The binder covers a patch of an archaeal PIN domain-containing protein made largely of loops, with helices and a little strand alongside. This surface mixes hydrophobic side chains with arginines, a histidine and exposed backbone. The starting design was a helical minibinder of 64 residues.

Target sequence: MRLKILTLDANVFIAALKADEEYSEECADILRKLPGKFVMAEPSIVYQEVCGTLARRVGIDVARKAEKLLDSMLHPRLVFECSSSFCKAAYSLCHEYNIYSVDALYLKVALDTRVILVSLDERDFINRVKRKNPPIEVYHVSEFPY

Starting binder: MTAEEVARARNRIREDPENASPEDLSIMLQFFRELMAFFGLTEEQLSDAFPEKVVAAVQKYGKQ

The two are predicted to dock like this:
């Protein structure tokens, strides 16, 4: 069985952790295959987006549990620090792909590592990226084939 | 080593496996060992995910 490396947008993690979110089961299914089928490559801002969103929308205790979960799933050598240098190298993707600023950080990780990009944001992220035919596999979570 | 250094080493090996530098192979060996320890994965599970030259370097280095 072949191990694959994915970059997951923050919304995949959030949906997996909130049962009332659209595509919650699909996202949870992806995470349940770790590490047997998948490992993840992520920008470090994934911690802020997942934990910050849960802290604001649900509560600090849930956010702390999400932090520990991310720590267990993300190998340090696959977490890309969102330094000023990294961000300076990434923002042109916003223009090239017509995507939001933070989404470009996930896309940069996926392009730099040449891995699979997965997100729930169909209109404003996935479809816009696919339109440019990047040299990576790109999926909305509902079409993820693995 | 950083995630960027690992990614670059992985990409350079994939582009030209026959001429992979000892430095890049060493980075991948360290990453491979760290990943196995972190997730409790076997060498076989990881060997299917990496170029044959990276696997060979890991096996050779592991015999030292």
């Amino acid at each position: 069985m072949r191990l694959k490396i994915l970059t997951l947008d923050a919304n995949v993690f959030i949906a997996a952790l909130k049962a009332d979110e659209e595509y919650s089961e699909e996202c949870a299914d992806i995470l349940r295959k770790l590490p047997g089928k998948f490992v993840m490559a992520e920008p470090s801002i994934v911690y802020q987006e997942v934990c910050g969103t849960l802290a604001r929308r649900v509560g600090i205790d849930v956010a702390r549990k999400a932090e520990k979960l991310l720590d267990s799933m993300l190998h340090p050598r696959l977490v890309f620090e969102c330094s000023s240098s990294f961000c300076k190298a990434a923002y042109s993707l916003c223009h090239e792909y017509n995507i939001y600023s933070v989404d470009a950080l996930y896309l940069k990780v996926a392009l730099d590592t040449r891995v699979i990009l997965v997100s729930l944001d169909e209109r404003d992220f996935i479809n816009r990226v696919k339109r440019k035919n990047p040299p990576i596999e790109v999926y909305h979570v509902s079409e993820f084939p693995y | 080593m950083t995630a960027e250094e690992v990614a670059r080493a992985r990409n350079r090996i994939r582009e030209d496996p026959e001429n992979a530098s000892p430095e890049d192979l060493s980075i991948m060996l360290q990453f491979f060992r760290e990943l196995m320890a972190f997730f409790g994965l076997t060498e076989e599970q990881l060997s299917d995910a990496f170029p044959e030259k990276v696997v060979a370097a890991v096996q050779k280095y592991g015999k030292q």

All structures and outcomes here came from a prediction model, not from measurement, and real binding may differ. Each trial made substitutions in the incumbent, the best design up to that point, and was compared with it.

## Trial 1: Q59→M

Binder Q59, in the fourth helix, had no steady contact with the target. Predicted binding was stronger with methionine, and the variant became the incumbent. M59 made no steady contact either. Some first-helix contacts shifted around target T113 and R114, but they do not clearly explain the gain.

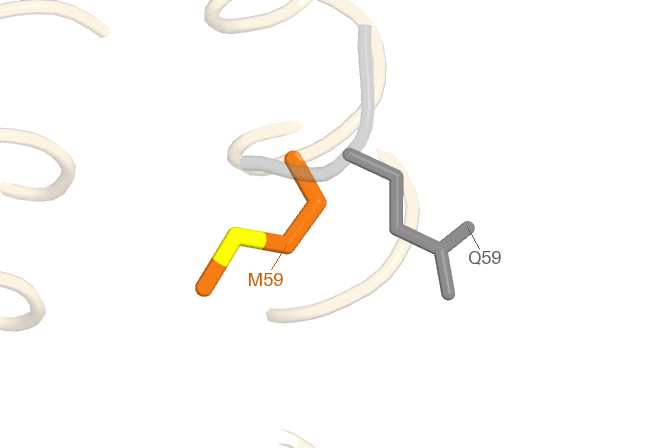
Q59→M, with the old binder laid onto the new pose, the old side chain gray and the new orange; target residues, blue in close-ups, are too distant to appear. Each close-up shows one of several predicted models, with close polar atoms joined by dashes; the discussion ignores those that don't recur across predictions.

## Trial 2: F32→L and F38→R

In the binder's second helix, F32 had no steady target contact, while F38 lay against target S72, L74 and H75. The pair was predicted to bind more weakly and was dropped. R38 stayed against H75 and hydrogen-bonded to the backbone of target D71 and L74. L32 made no steady contact, but could have altered the binder's internal packing, so the loss cannot be pinned on arginine.

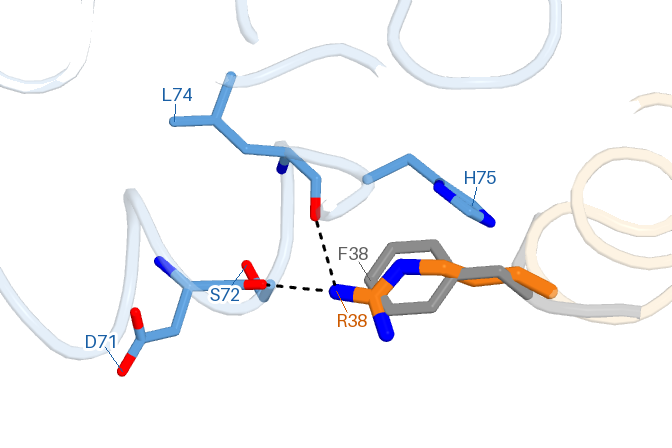
F38→R beside target D71, S72, L74 and H75.

## Trial 3: F31→M

Binder F31, also in the second helix, rested on target R77 and L78. Methionine lowered predicted affinity and was not kept. M31 touched only R77. Its flexible chain may have filled the space less well, though the contacts alone do not settle the cause.

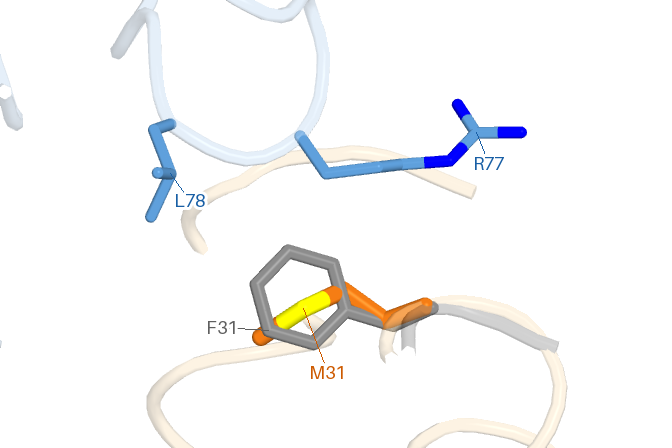
F31→M near target R77 and L78.

## Trial 4: F38→R, F39→W and P51→G

Binder F38 touched target S72, L74 and H75, and its neighbor F39 sat against target P35, V39, M73 and H75. P51, in a binder loop, had no steady contact. This variant was predicted to bind more tightly, and all three substitutions were carried forward.

W39 kept the phenylalanine's partners and added L74, while R38 again hydrogen-bonded to the target backbone at D71 and L74. G51 made no steady contact, but binder Q45 now reached target L3. A larger ring plausibly suits this mostly hydrophobic patch, although no substitution can take sole credit.

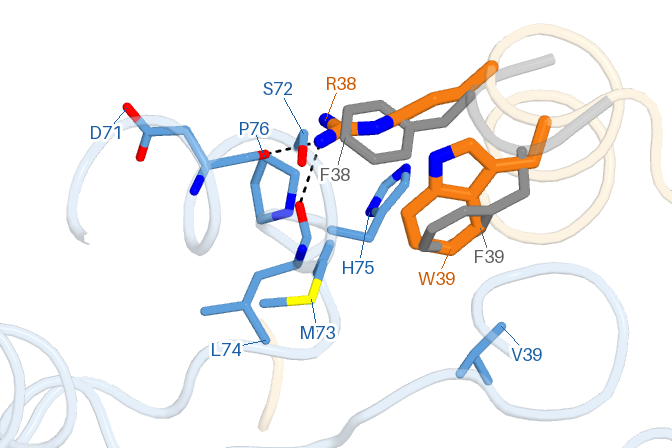
F39→W and F38→R with target V39 and the stretch from D71 to P76.

## Trial 5: Q30→E and F31→L

Binder Q30 only grazed target R77, whereas F31 now contacted target H75, R77 and L78. Predicted binding was about the same, so the incumbent stayed. E30 formed a salt bridge with R77, and L31 touched R77 alone. The changes may have offset each other, or both may have mattered little.

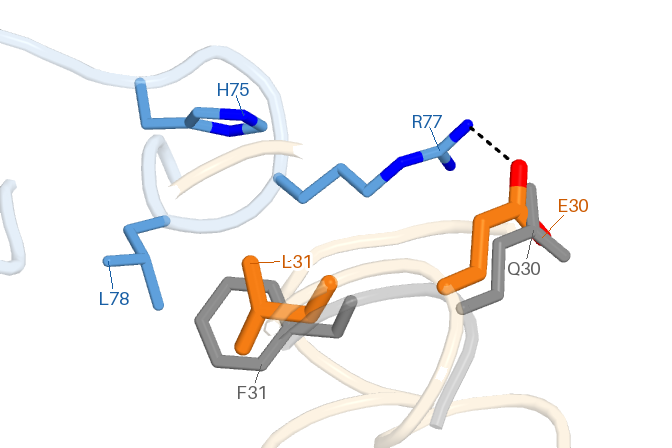
F31→L and Q30→E around target H75, R77 and L78.

## Trial 6: R10→K, Q45→H and D48→Q

Binder R10 hydrogen-bonded to the backbone of target T113. In the third helix, Q45 lay against target L3, and D48 formed a salt bridge with target R2. Predicted affinity was much lower, and the variant was discarded. K10 preserved the hydrogen bond, but H45 scarcely reached L3. Neutral Q48 lost the salt bridge while gaining hydrogen bonds to R2 and L3. The third-helix losses are plausible causes, though neither was isolated.

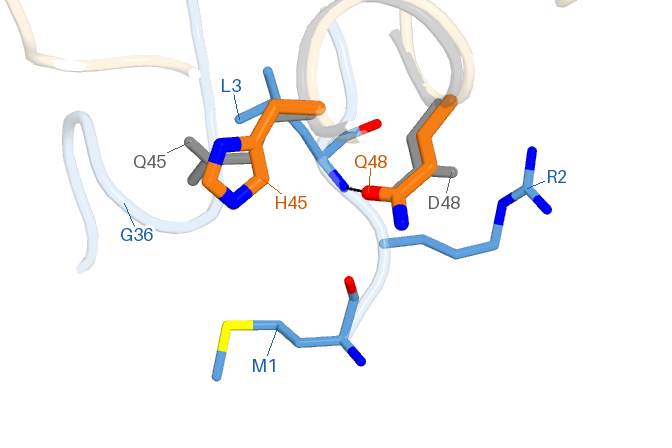
D48→Q and Q45→H beside target M1, R2, L3 and G36.

## Trial 7: L25→K and F31→L

Binder L25, in the second helix, had no steady target contact, and F31 touched target H75, R77 and L78. Together the substitutions strengthened predicted binding, giving a new incumbent. K25 made no steady contact and L31 kept only R77, so the contacts do not account for the gain. Lysine may have helped indirectly, but it was never tested alone.

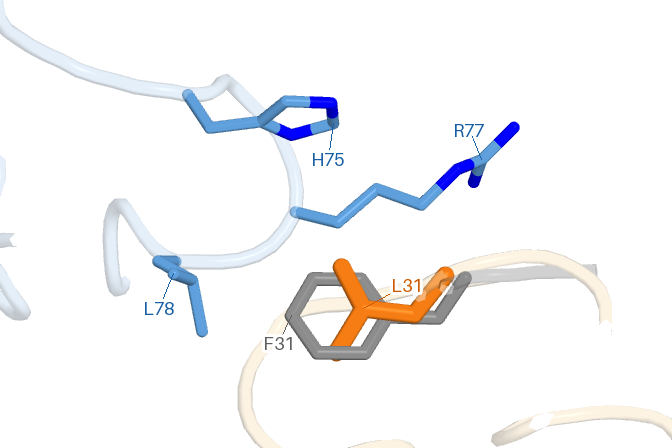
F31→L next to target H75, R77 and L78.

## Trial 8: A3→I

Binder A3, in the first helix, nestled against target L78, V79 and F80. With isoleucine, predicted binding was far weaker, and the incumbent remained. The model could not place this variant confidently. Space that fits alanine's methyl group was probably too tight for a bulky, branched chain.

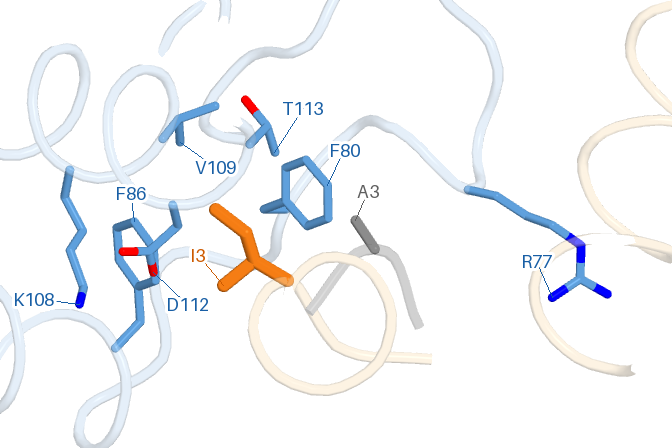
A3→I with target residues including R77, F80, F86 and T113.

## Trial 9: E4→L, L31→V and E34→R

Binder E4 lay against target F80 and F86, and L31 against target R77. Binder E34 touched target H75 and formed a salt bridge with R77. The variant was predicted to bind much more weakly and was set aside. No reliable pose emerged. Putting a positive charge opposite R77 is a likely problem, but the other substitutions may have contributed.

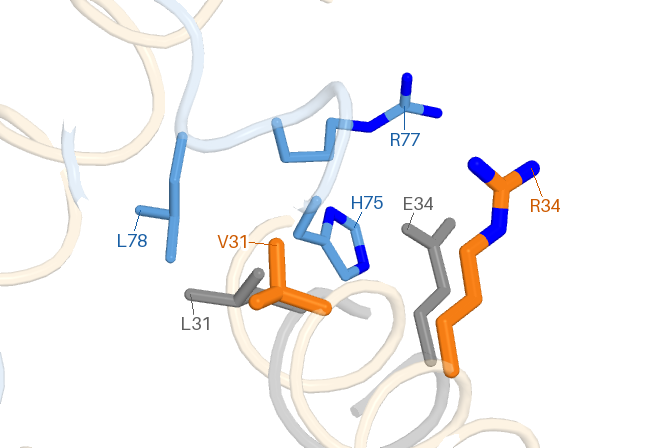
E34→R and L31→V near target H75, R77 and L78.

## Trial 10: Q30→Y and E34→V

Binder Q30 brushed target R77, while E34 paired with its charge and touched target H75. Predicted affinity fell sharply, and neither substitution was kept. Y30 leaned on R77 and V34 still met H75, but the salt bridge was gone. The tyrosine's packing apparently did not make up for that loss.

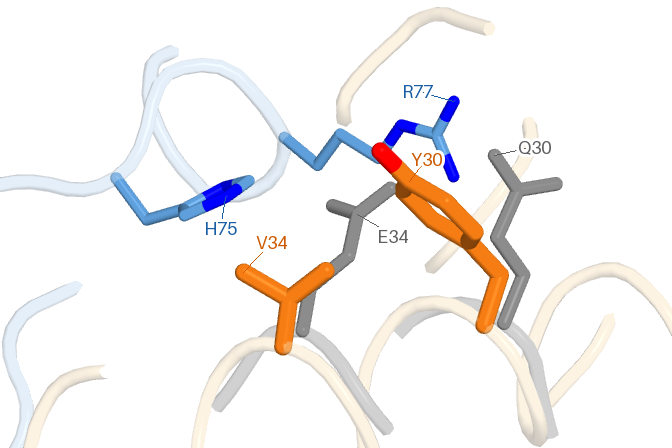
E34→V and Q30→Y facing target H75 and R77.

## Trial 11: Q45→V

Binder Q45 rested on target L3. Valine made predicted binding much weaker and was rejected. V45 only skimmed target G36, and the damage spread: binder L41 lost L3, W39 lost target V39, and D48 lost its salt bridge with target R2. Valine is short and a poorer helix former, so it may have unsettled this whole side of the interface.

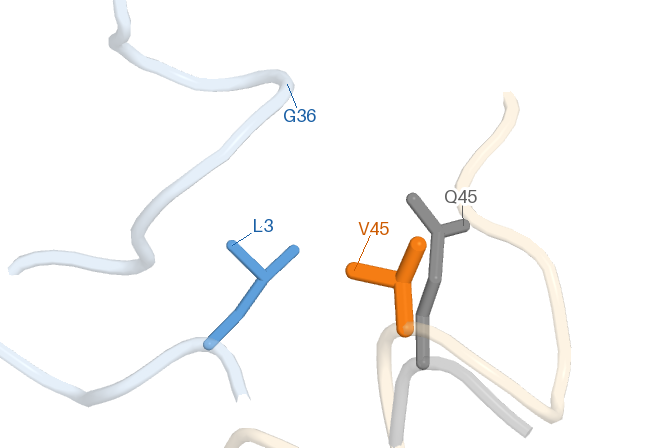
Q45→V beside target L3 and G36.

## Trial 12: A3→D, E4→M and E34→K

Binder A3 and E4 shared target F80, with A3 also touching L78 and V79, and E4 touching F86. Binder E34 met target H75 and R77. Predicted affinity was far lower, leaving the incumbent in place, and the binder's position became uncertain. Either a charge in alanine's snug hydrophobic site or a lysine facing R77 could have been responsible.

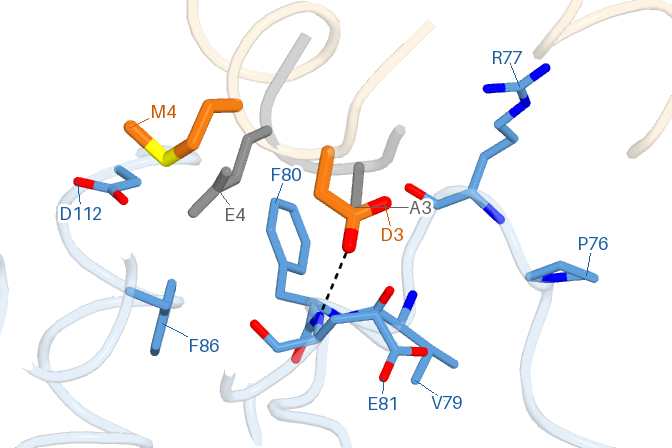
A3→D and E4→M with target residues including V79, F80 and F86.

## Trial 13: E4→R

Binder E4 lay against the rings of target F80 and F86. Reversing its charge left predicted binding essentially unchanged, and the incumbent was retained. R4 kept both contacts and added a hydrogen bond to target S85. The carbon stem common to both side chains probably mattered more than the charged tip.

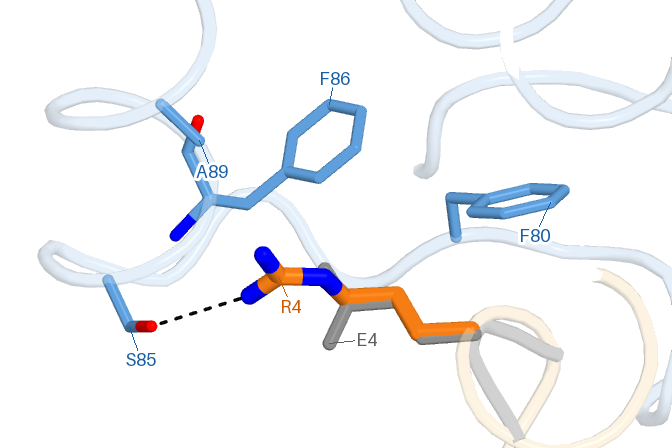
E4→R among target F80, S85, F86 and A89.

## Trial 14: E34→Q

Binder E34 touched target H75 and held the salt bridge with target R77. The glutamine variant was predicted to bind more weakly and was not adopted. Q34 still touched H75 and hydrogen-bonded to it, but lost the bridge. Because the two side chains are so alike in shape, this was the clearest evidence that the negative charge mattered.

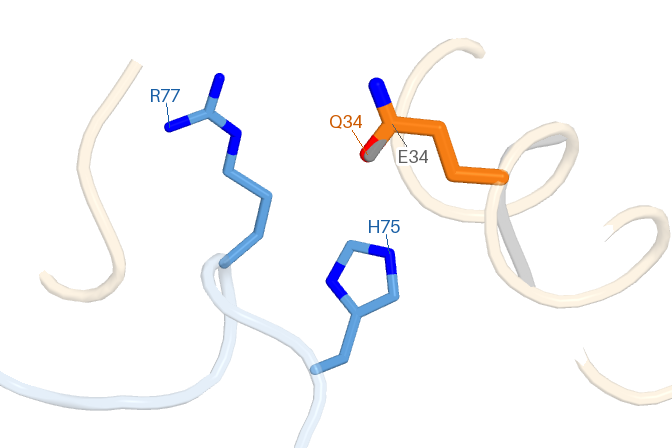
E34→Q with target H75 and R77.

## Trial 15: L31→E, R38→I and A49→Y

Binder L31 touched target R77, R38 hydrogen-bonded to the backbone of target D71 and L74, and A49 sat against target L3 and I5. Predicted binding weakened greatly, and the variant was dropped. It had no dependable pose. Isoleucine cannot make arginine's side-chain hydrogen bonds, and tyrosine may have crowded the alanine's site, but the effects cannot be separated.

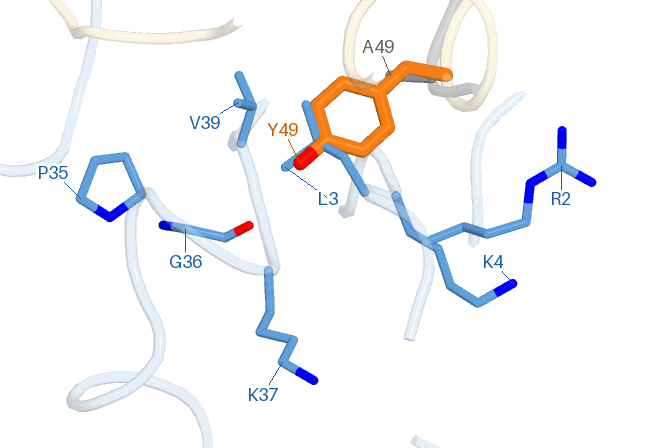
A49→Y, laid onto the earlier design's pose, near target residues including L3, K4 and V39.

## Trial 16: V6→P and F50→N

Binder V6 lightly touched target R77 and L78, and F50 rested on target I5. Much lower predicted affinity ruled this pair out, and the model found no convincing placement. Proline could have disrupted the first helix, while asparagine is a poor replacement for a ring in a hydrophobic contact.

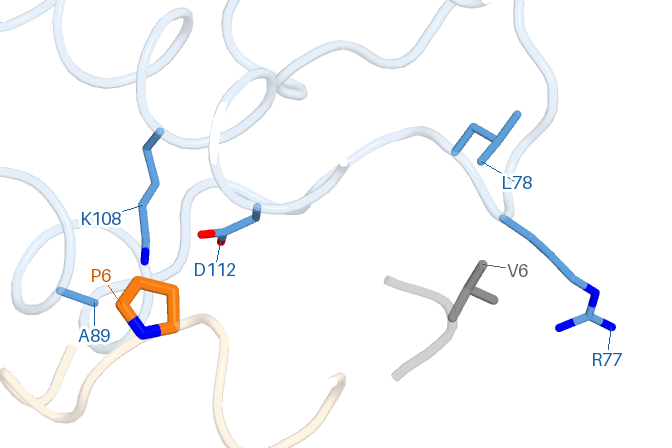
V6→P, laid onto the earlier design's pose, near target residues including R77 and L78.

## Trial 17: V6→T

Binder V6 sat at the fringe of target R77 and L78. Predicted binding was weaker with threonine, so valine stayed. T6 gained a hydrogen bond to R77, which perhaps did not repay the cost of moving a hydroxyl out of water and losing a methyl group.

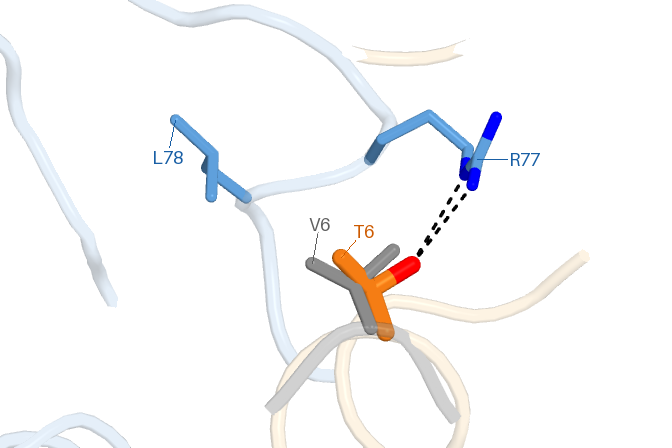
V6→T beside target R77 and L78.

## Trial 18: E34→D and D48→E

Binder E34 and D48 formed salt bridges with target R77 and R2, respectively. Swapping the acids lowered predicted affinity, and the incumbent stood. Both bridges vanished, although D34 still touched target H75, and E48 touched R2 and hydrogen-bonded to the backbone of target L3. With charge conserved, side-chain length was the likely issue.

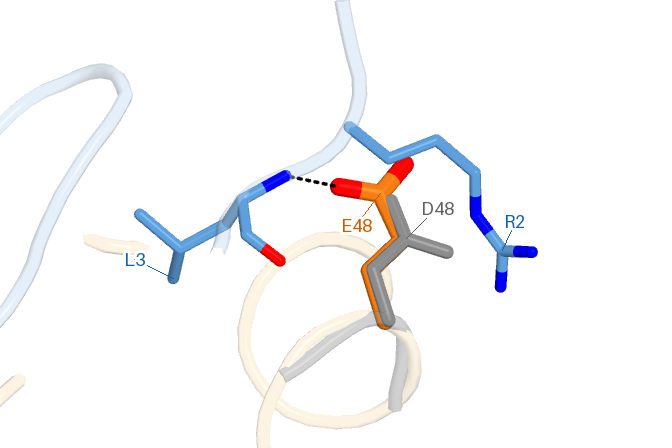
D48→E next to target R2 and L3.

## Trial 19: Q30→N and A49→L

Binder Q30 made glancing contact with target R77, and A49 lay against target L3 and I5. This variant was predicted to bind far more weakly and was discarded. N30 had no steady contact. L49 added target K4 and V39 to its partners, while binder L41 lost L3. The larger side chain may have wedged the surfaces out of alignment, though it was not tested alone.

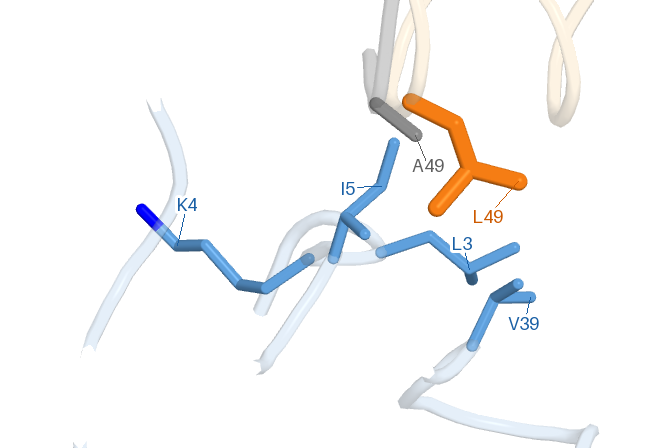
A49→L against target L3, K4, I5 and V39.

## The final design

The best design overall came from trial 7 and carried L25→K, F31→L, F38→R, F39→W, P51→G and Q59→M. Its modelled interface was confident, and its predicted binding was much stronger than the starting design's.

Final binder: MTAEEVARARNRIREDPENASPEDKSIMLQLFRELMARWGLTEEQLSDAFGEKVVAAVMKYGKQ

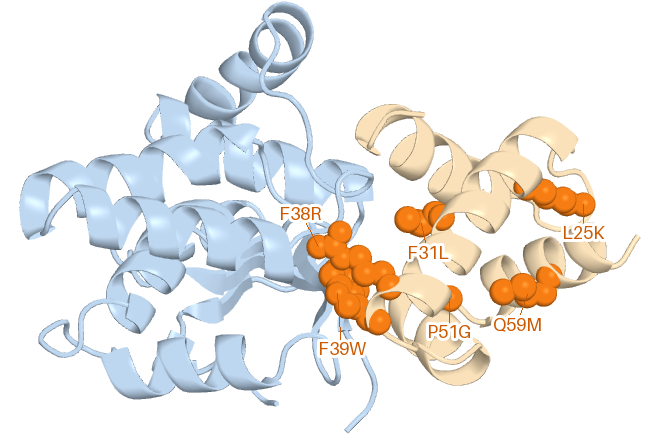
The final complex, with the target pale blue, the binder pale orange and side chains that differ from the start as orange spheres.

## What this target wants

In the binder's first helix, the predictions favor a small residue at position 3 against target L78 to F80, and valine over threonine at 6. Position 4 accepts a long side chain of either charge over target F80 and F86.

In the second helix, they favor glutamate at 34, paired with target R77. Tryptophan at 39 against the target's P35, V39 and M73 patch, and arginine at 38 bonding to target backbone, were favored as part of a combination. Position 31 accepts leucine or phenylalanine, while methionine fared worse.

In the third helix, they favor glutamine at 45 against target L3. With less isolated evidence, they also favor aspartate at 48 for target R2, and alanine at 49 and phenylalanine at 50 against target I5.

The changes to avoid are bulk at the two alanines, proline in the first helix, and altering the charge or length of the acids that meet target R2 and R77. An extra hydrogen bond or more contacts did not reliably raise predicted affinity.